The target is the regulatory protein RecX from Deinococcus.

Target sequence: MPDRPRASRARAPRTDGAARPERIATPEQERERLLLYAFRALGQRALSRHELRERLLRRTEQPDIAEAVLARVQELGYLSDEQVAHSEAARRGVGQHRVRQKLRQRGVEAGVVAQVMAERDPDAEEEDARTLLDRRWDTFQRSGDPVKRAHAFLMRRGYPGALIWRLLREKAAEVPDEVETEEEGF

Starting minibinder sequence: NREERARRRQIELPARIVERAVERGLSSATIERIIDRLAELARSSPDDPARQRRAEETFERQVRKYLG

Predicted structure:
Amino acid sequence: MPDRPRASRARAPRTDGAARPERIATPEQERERLLLYAFRALGQRALSRHELRERLLRRTEQPDIAEAVLARVQELGYLSDEQVAHSEAARRGVGQHRVRQKLRQRGVEAGVVAQVMAERDPDAEEEDARTLLDRRWDTFQRSGDPVKRAHAFLMRRGYPGALIWRLLREKAAEVPDEVETEEEGF
Amino acid sequence: NREERARRRQIELPARIVERAVERGLSSATIERIIDRLAELARSSPDDPARQRRAEETFERQVRKYLG
């Protein structure tokens, strides 16, 4: 097929940062553009491998270049799903079920999630839940069913059911002890 | 938090250097050499993050001097 149209326009390289009018990028130029994007995105927040992959794929019509950039960024040590998982697991005011859900949404592999969750301090989780409950308790008591409201609130935050019921039992046991003394003066 | 600041610091230097190298029109081979050097520096002092950061900052100044 010798009849391919010839482009007659002059082409000039541009080094001043101006966008090319026809968006003709060599594979090397596309790779550099995606690599710079990846570094900028990672500098703004920690991303999982899955999250960066999805962002790169949305920014090019050449998925092989996006995968090459992703592999390069990972090879350089700028991706760590373990670090992402540890960061999420360290967040306060969020229970373990919510943390697991978030990590799955972010595409962290189940084995990494399980390992990081096993390292989580259950005493810190319990203290966080107790603090949330104590702060909100008066508000819940003004409702018609404070135990139901508190339970729903802590469940929504992702705390384990056994922990929630233990904390609610503690609240029920706060019946005043000085009221039940022998000095009550019947 | 402290870990997020450390992570952000680790990526900011290579991002700035690569950005400037691309803006100045350095060859892909030169950009890859700069990236390889940054990765090497990141591994060279695993037990002394302050020394590692000083080495990276020194390298950045040298690259910046050539870029203007």

All structures and changes in binding described here are computed predictions, not measurements.

## Mutant 1: E19M

What does E19M do in the binder's first helix? It is predicted to destabilize the complex greatly. In the starting design, Glu19 rests against target Leu36 and forms a salt bridge with target Arg40. Methionine is greasy enough for the leucine but cannot pair with the arginine, which may explain why the mutant cannot be placed reliably on the target.

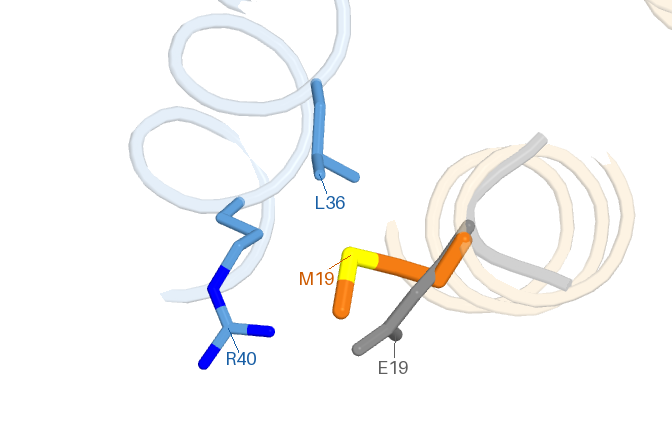
E19M is shown beside target Leu36 and Arg40, with the old side chain gray, the new one orange and the target's residues blue. Each close-up shows one of several predicted models, with close polar atoms joined by dashes; a bond that most other predictions lack is treated as absent in the text.

## Mutant 2: R7K

How does R7K, also in the first helix, affect the starting design? The change is computed to be highly unfavorable, and the binder's placement becomes uncertain. Binder Arg7 hydrogen-bonds to the backbone of target Leu42 and lies against target Arg45 and Ala46. Lysine keeps the charge, so arginine's reach or its flat, hydrogen-bonding tip probably matters here.

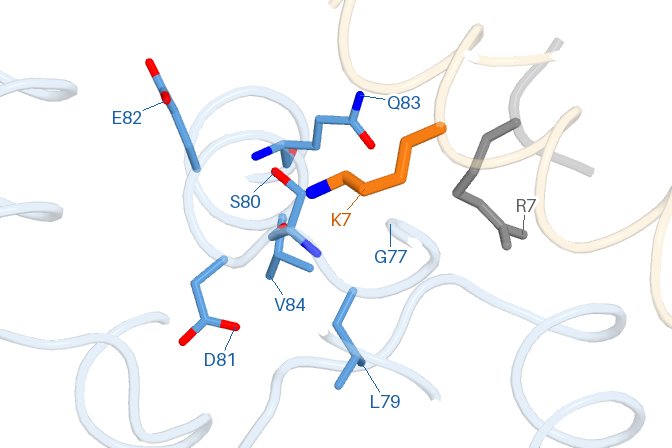
R7K is laid onto the earlier design's pose, near target Gly77 and Leu79 through Val84.

## Mutant 3: I35Y

What follows from I35Y in the second helix? It is predicted to be strongly deleterious, with no dependable bound structure. Binder Ile35 makes a hydrophobic contact with target Leu76, and a large ring ending in a hydroxyl may fit that spot poorly.

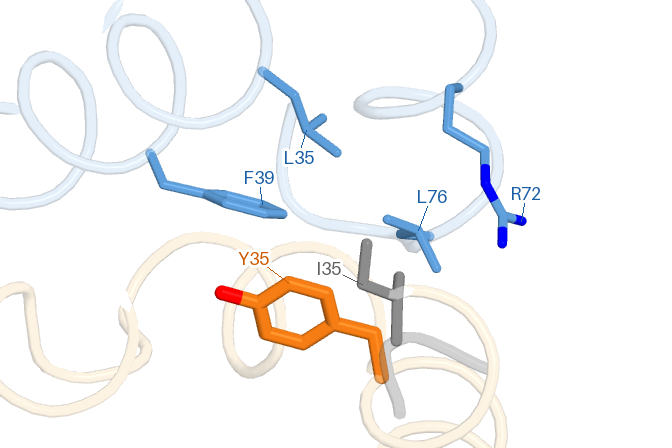
I35Y is overlaid on the earlier design's pose, among target Leu35, Phe39, Arg72 and Leu76.

## Mutant 4: I35V and L38F

What if the second helix takes I35V together with L38F? The pair is predicted to destabilize the complex. Valine shortens the side chain that meets target Leu76, while phenylalanine enlarges one that only grazes target Tyr78. Either lost packing or crowding could be responsible, but the modelled complex is too uncertain to say which.

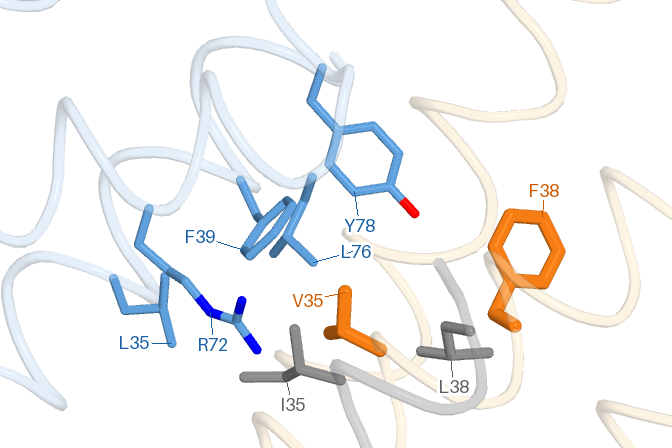
I35V and L38F appear with target Leu35, Phe39, Arg72, Leu76 and Tyr78.

## Mutant 5: R7L and E19K

How do R7L and E19K fare together? They are computed to be unfavorable, and no clear binding arrangement emerges. Leucine's side chain cannot make binder Arg7's hydrogen bond to target Leu42, and lysine puts a positive charge where binder Glu19 pairs with target Arg40. Both are plausible costs, though the contacts do not explain why the penalty is smaller than for R7K or E19M alone.

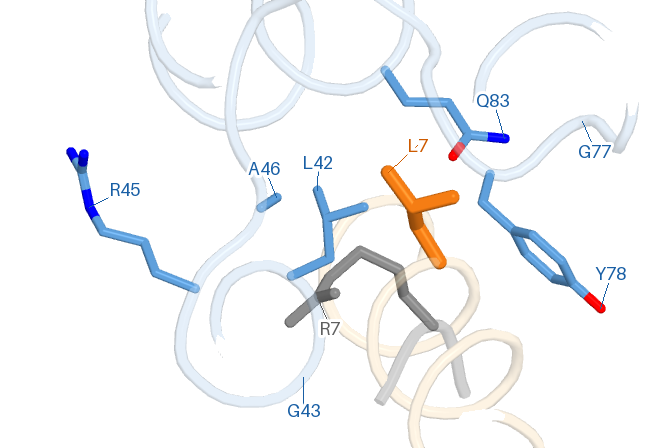
R7L is shown with target Leu42, Gly43, Arg45, Ala46, Gly77, Tyr78 and Gln83.

## Mutant 6: R8T and E19I

What comes of combining R8T with E19I in the first helix? A large destabilization is predicted, leaving the bound structure in doubt. Binder Arg8 hydrogen-bonds to the backbone of target Gln44, which threonine is probably too short to reach. Isoleucine, like methionine earlier, has no charge to offer target Arg40. The two effects cannot be separated here.

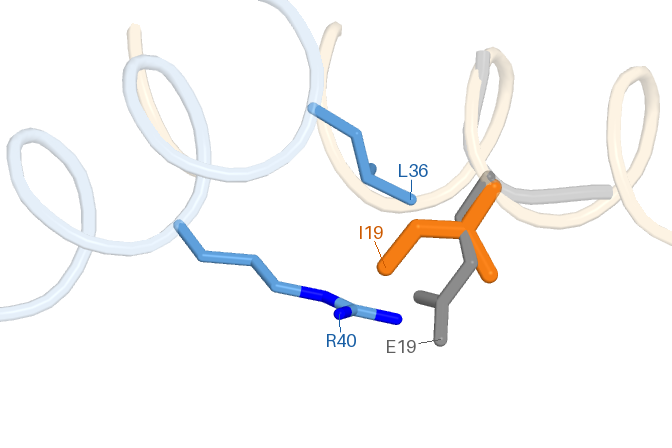
E19I is superimposed on the earlier design's pose, beside target Leu36 and Arg40.

## Mutant 7: E4G, Q10G, S28D and L38R

What happens with E4G, Q10G, S28D and L38R at once? The set is predicted to be severely deleterious, with no trustworthy placement, so the starting sequence remains the best design so far. Binder Ser28 hydrogen-bonds to target Glu32, which an aspartate might repel. The others sit at the fringe: binder Glu4 brushes target Arg45 and Ala46, and binder Gln10 and Leu38 brush target Tyr78. The glycines could also loosen the first helix.

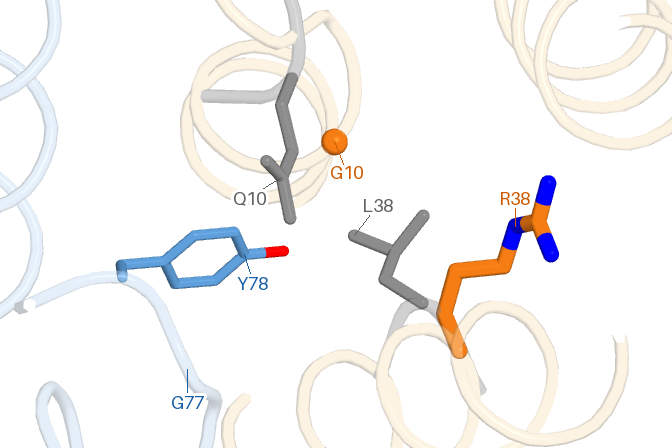
L38R and Q10G are laid onto the earlier design's pose, near target Gly77 and Tyr78.

## Mutant 8: E32D

What is the effect of E32D in the binder's second helix? It is predicted to stabilize the complex, and this mutant becomes the best design so far. Binder Glu32 forms salt bridges with target Arg31 and Arg72, and aspartate keeps both. The shorter acid may hold its charge between them with less flexibility to lose, although the unchanged partners do not themselves explain the gain.

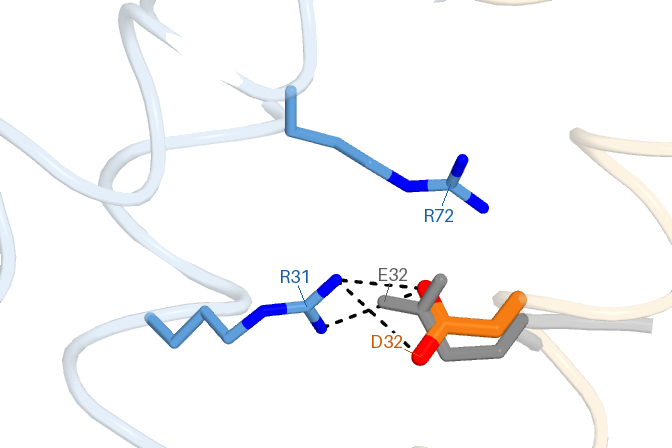
Binder change E32D is shown with target Arg31 and Arg72.

## Mutant 9: I11V

With Asp32 in the binder, what does I11V do? This first-helix change is computed to be favorable and is carried forward. Binder Ile11 lies against target Phe39, Leu42 and Tyr78. Valine keeps the last two, while binder Arg8 gains contact with target Gly43. A smaller side chain may let the helix settle more comfortably over this hydrophobic patch.

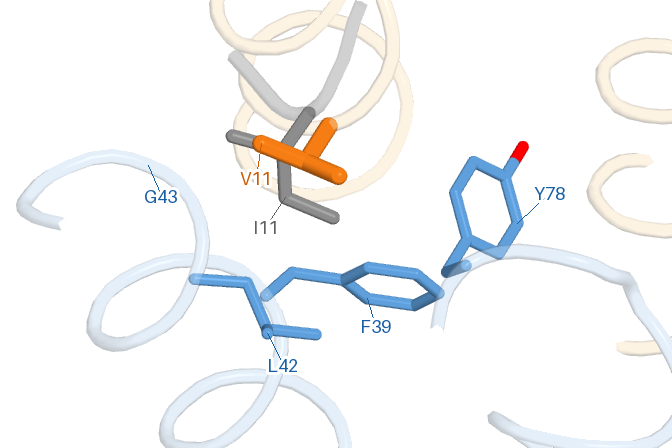
I11V appears with target Phe39, Leu42, Gly43 and Tyr78, with the old binder laid onto the new pose.

## Mutant 10: E12R

What does the neighboring charge reversal E12R bring? It is predicted to be deleterious and is not kept. Binder Glu12 has no lasting contact with the target, whereas Arg12 lies against target Gly43 and hydrogen-bonds to its backbone. Binder Glu4, Arg7 and Arg8 gain contacts with target Ser87, Gln83 and Arg45, respectively. However, Arg7 loses its hydrogen bond to target Leu42 and its contact with target Ala46, so the rearrangement may cost more than it returns.

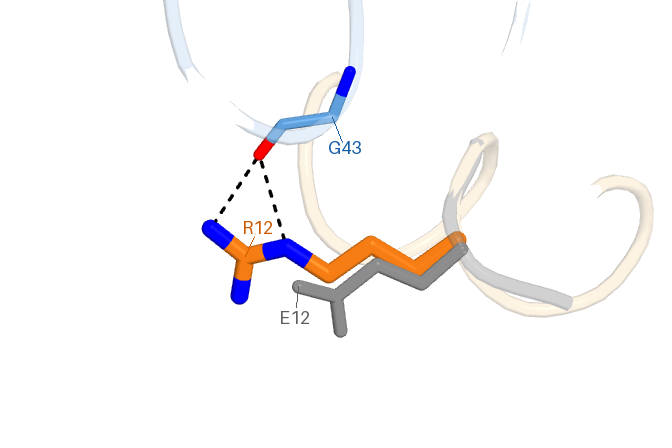
E12R is shown next to target Gly43.

## Mutant 11: L38Q and Y66K

How does the binder respond to L38Q in its second helix and Y66K in its third? The pair is computed to be unfavorable. Binder Leu38 only skims target Tyr78, and neither Tyr66 nor the new residues engage the target steadily. Elsewhere, binder Val18 gains target Leu35, but binder Val22 and the Ser28 backbone let go of target Glu32. The effect may be indirect, perhaps through the packing of the binder's own helices.

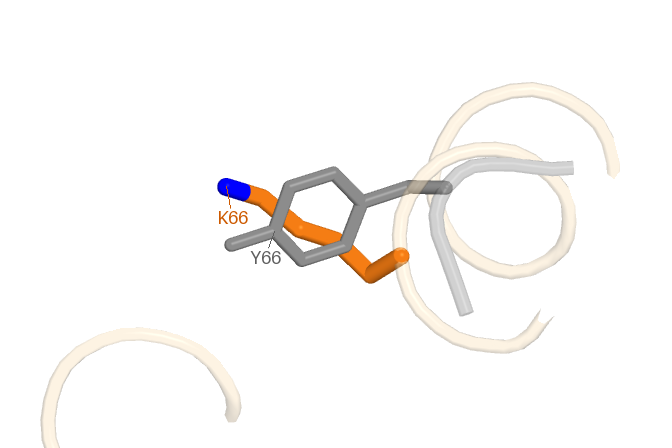
Y66K is shown with the old binder laid onto the new pose and no target residue close enough to draw.

## Mutant 12: V11M, A15M, S27Y and Y66Q

Where do V11M, A15M, S27Y and Y66Q lead? They are predicted to destabilize the complex sharply, and the binding geometry is unresolved. Binder Val11 meets target Leu42 and Tyr78, and binder Ala15 meets target Phe39, so two long methionines could overfill this face. Binder Ser27, in a loop, has only a glancing contact with target Glu32, and binder Tyr66 has no steady one. No single change can be blamed.

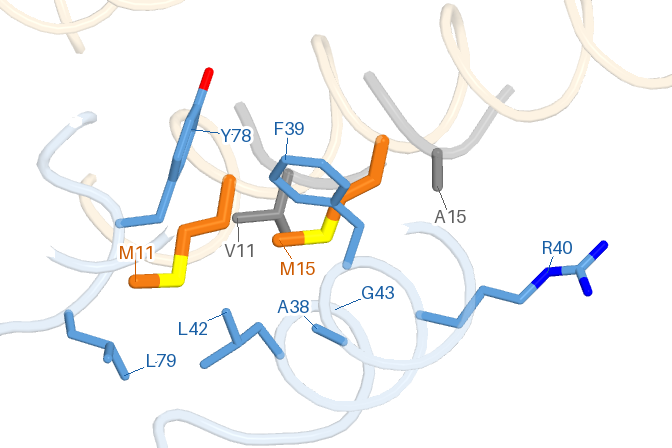
V11M and A15M are overlaid on the earlier design's pose, near target residues including Phe39, Arg40, Leu42 and Tyr78.

## Mutant 13: S28D

What does S28D do on its own? It is computed to be very unfavorable, with no convincing bound arrangement. In the best design so far, Ser28 sits against target Glu28, and its backbone hydrogen-bonds to target Glu32. An aspartate beside these two acids is probably repelled, which could also contribute to the result for mutant 7.

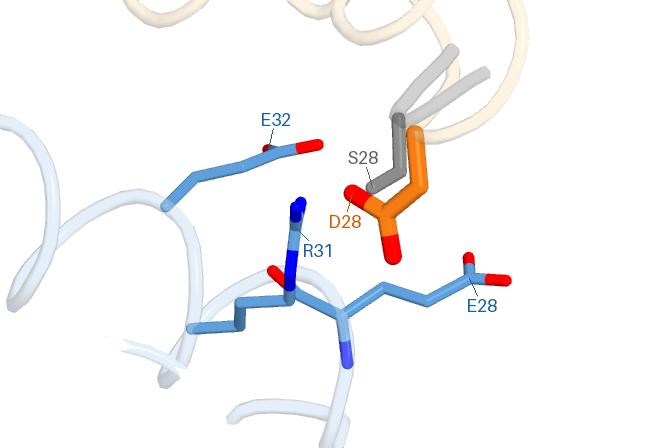
S28D is laid onto the earlier design's pose, beside target Glu28, Arg31 and Glu32.

## Mutant 14: R24L and L26K

What about R24L in the first helix with L26K in the following loop? The pair is predicted to be neutral, and the best design so far stands. Binder position 24 has no steady target contact before or after, and position 26 gives up only a faint one with target Glu32. The backbone hydrogen bond from binder Ser28 to that glutamate also disappears, suggesting that it is dispensable.

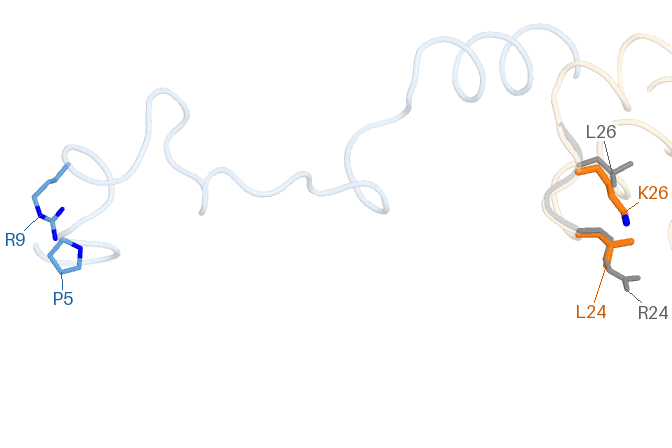
L26K and R24L appear with target Pro5 and Arg9.

## Mutant 15: V11A, P14M, R16F and V22T

How does the first helix take V11A, P14M, R16F and V22T? Together they are predicted to be beneficial, and all four are carried forward. Binder Ala11 still meets target Leu42 and Tyr78, and Met14 takes over proline's contacts with target Phe39 and Tyr78. Binder position 16 stays out of steady contact, while Thr22 retains only a light touch on target Glu32.

Binder Gln10, Ala15 and Val18 gain contacts with target Tyr78, Arg40 and Glu32, respectively. In exchange, binder Ile35 leaves target Phe39, Ala39 leaves target Leu76, and Ser28 loses its backbone bond to target Glu32. Removing a proline and shrinking position 11 may seat the first helix better, but neither change is tested alone.

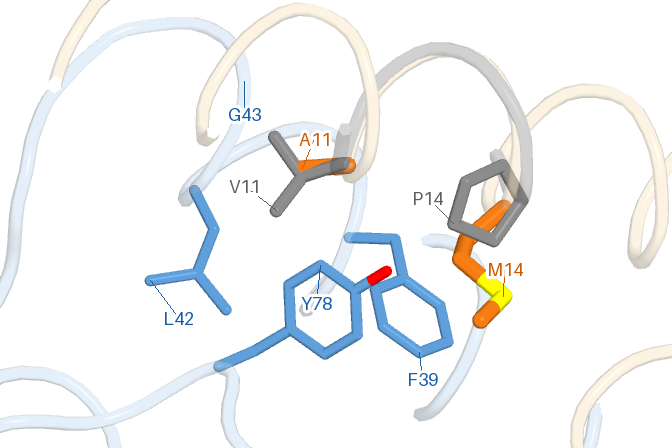
V11A and P14M are shown with target Phe39, Leu42, Gly43 and Tyr78.

## Mutant 16: E3A, M14F, A15V and E19Y

What results from adding E3A, M14F, A15V and E19Y? The combination is predicted to destabilize the complex and is dropped. Binder Phe14 keeps target Phe39 and Tyr78, Val15 adds target Leu36, and Ala3 sheds a marginal contact with target Gln83. Binder Tyr19 still meets target Leu36 but lacks the salt bridge to target Arg40. Meanwhile, binder Ala11 and Val18 lose target Leu42 and Leu35, respectively. The missing charge and the added bulk are both possible causes.

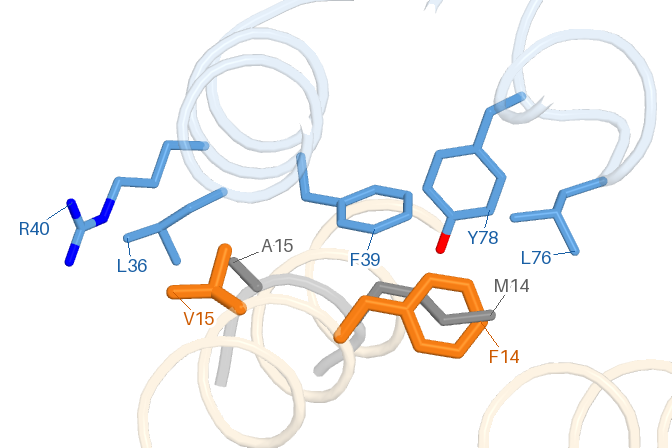
A15V and M14F appear among target Leu36, Phe39, Arg40, Leu76 and Tyr78.

## Mutant 17: E12R and M14V

What happens when E12R is paired with M14V? The two are computed to be favorable and are kept. Binder Glu12 only grazes target Gly43, whereas Arg12 rests on it and hydrogen-bonds to its backbone. Binder Val14 preserves methionine's contacts with target Phe39 and Tyr78. Binder Arg7 gains target Tyr78 and Arg8 gains target Arg45, while Val18 loses target Phe39.

E12R makes the same hydrogen bond in mutant 10, where it is predicted to be deleterious. Its value may depend on its neighbors at binder positions 11 and 14, or M14V may supply the gain.

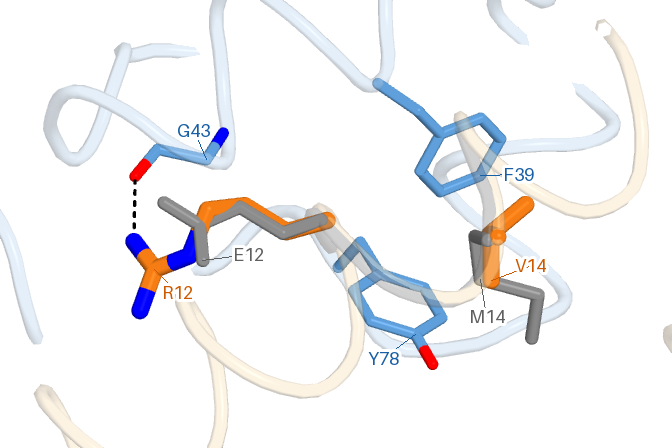
M14V and E12R are shown with target Phe39, Gly43 and Tyr78.

## The final design

Mutant 17 is the best overall and is predicted to form a much more stable complex than the starting design. Relative to the start, it carries I11A, E12R, P14V, R16F, V22T and E32D.

Final sequence: NREERARRRQARLVAFIVERATERGLSSATIDRIIDRLAELARSSPDDPARQRRAEETFERQVRKYLG

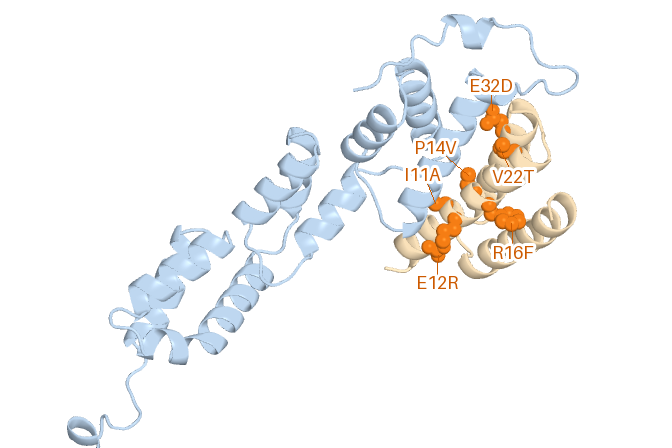
The whole final complex is shown with the target pale blue, the binder pale orange and the side chains that differ from the start as orange spheres.

## What RecX wants from a binder

The predictions favor a first helix that presents compact nonpolar side chains to the target patch of Phe39, Leu42 and Tyr78. Binder Ala11, Val14 and Ala15 fill this role, with Val18 against target Leu36. Position 14 also accommodates methionine, but the combinations that enlarge position 11 or 15 are computed to be unfavorable.

Polar residues flank that patch. At one end, the favored binder has Arg7 and Gln10 against target Tyr78, Arg8 against target Gly43 and Arg45, and Arg12 bonded to the target Gly43 backbone, though Arg12 is favored only alongside other changes. At the other end, binder Glu19 pairs with target Arg40, and every mutant lacking this acid is predicted to bind less well.

On the second helix, the predictions favor aspartates at binder positions 32 and 36 facing the basic patch of target Arg31 and Arg72, isoleucine at 35 against target Leu76, and a small, uncharged serine at 28 beside target Glu28 and Glu32. They argue against an acid at binder position 28, tyrosine at 35 and even the conservative lysine at 7.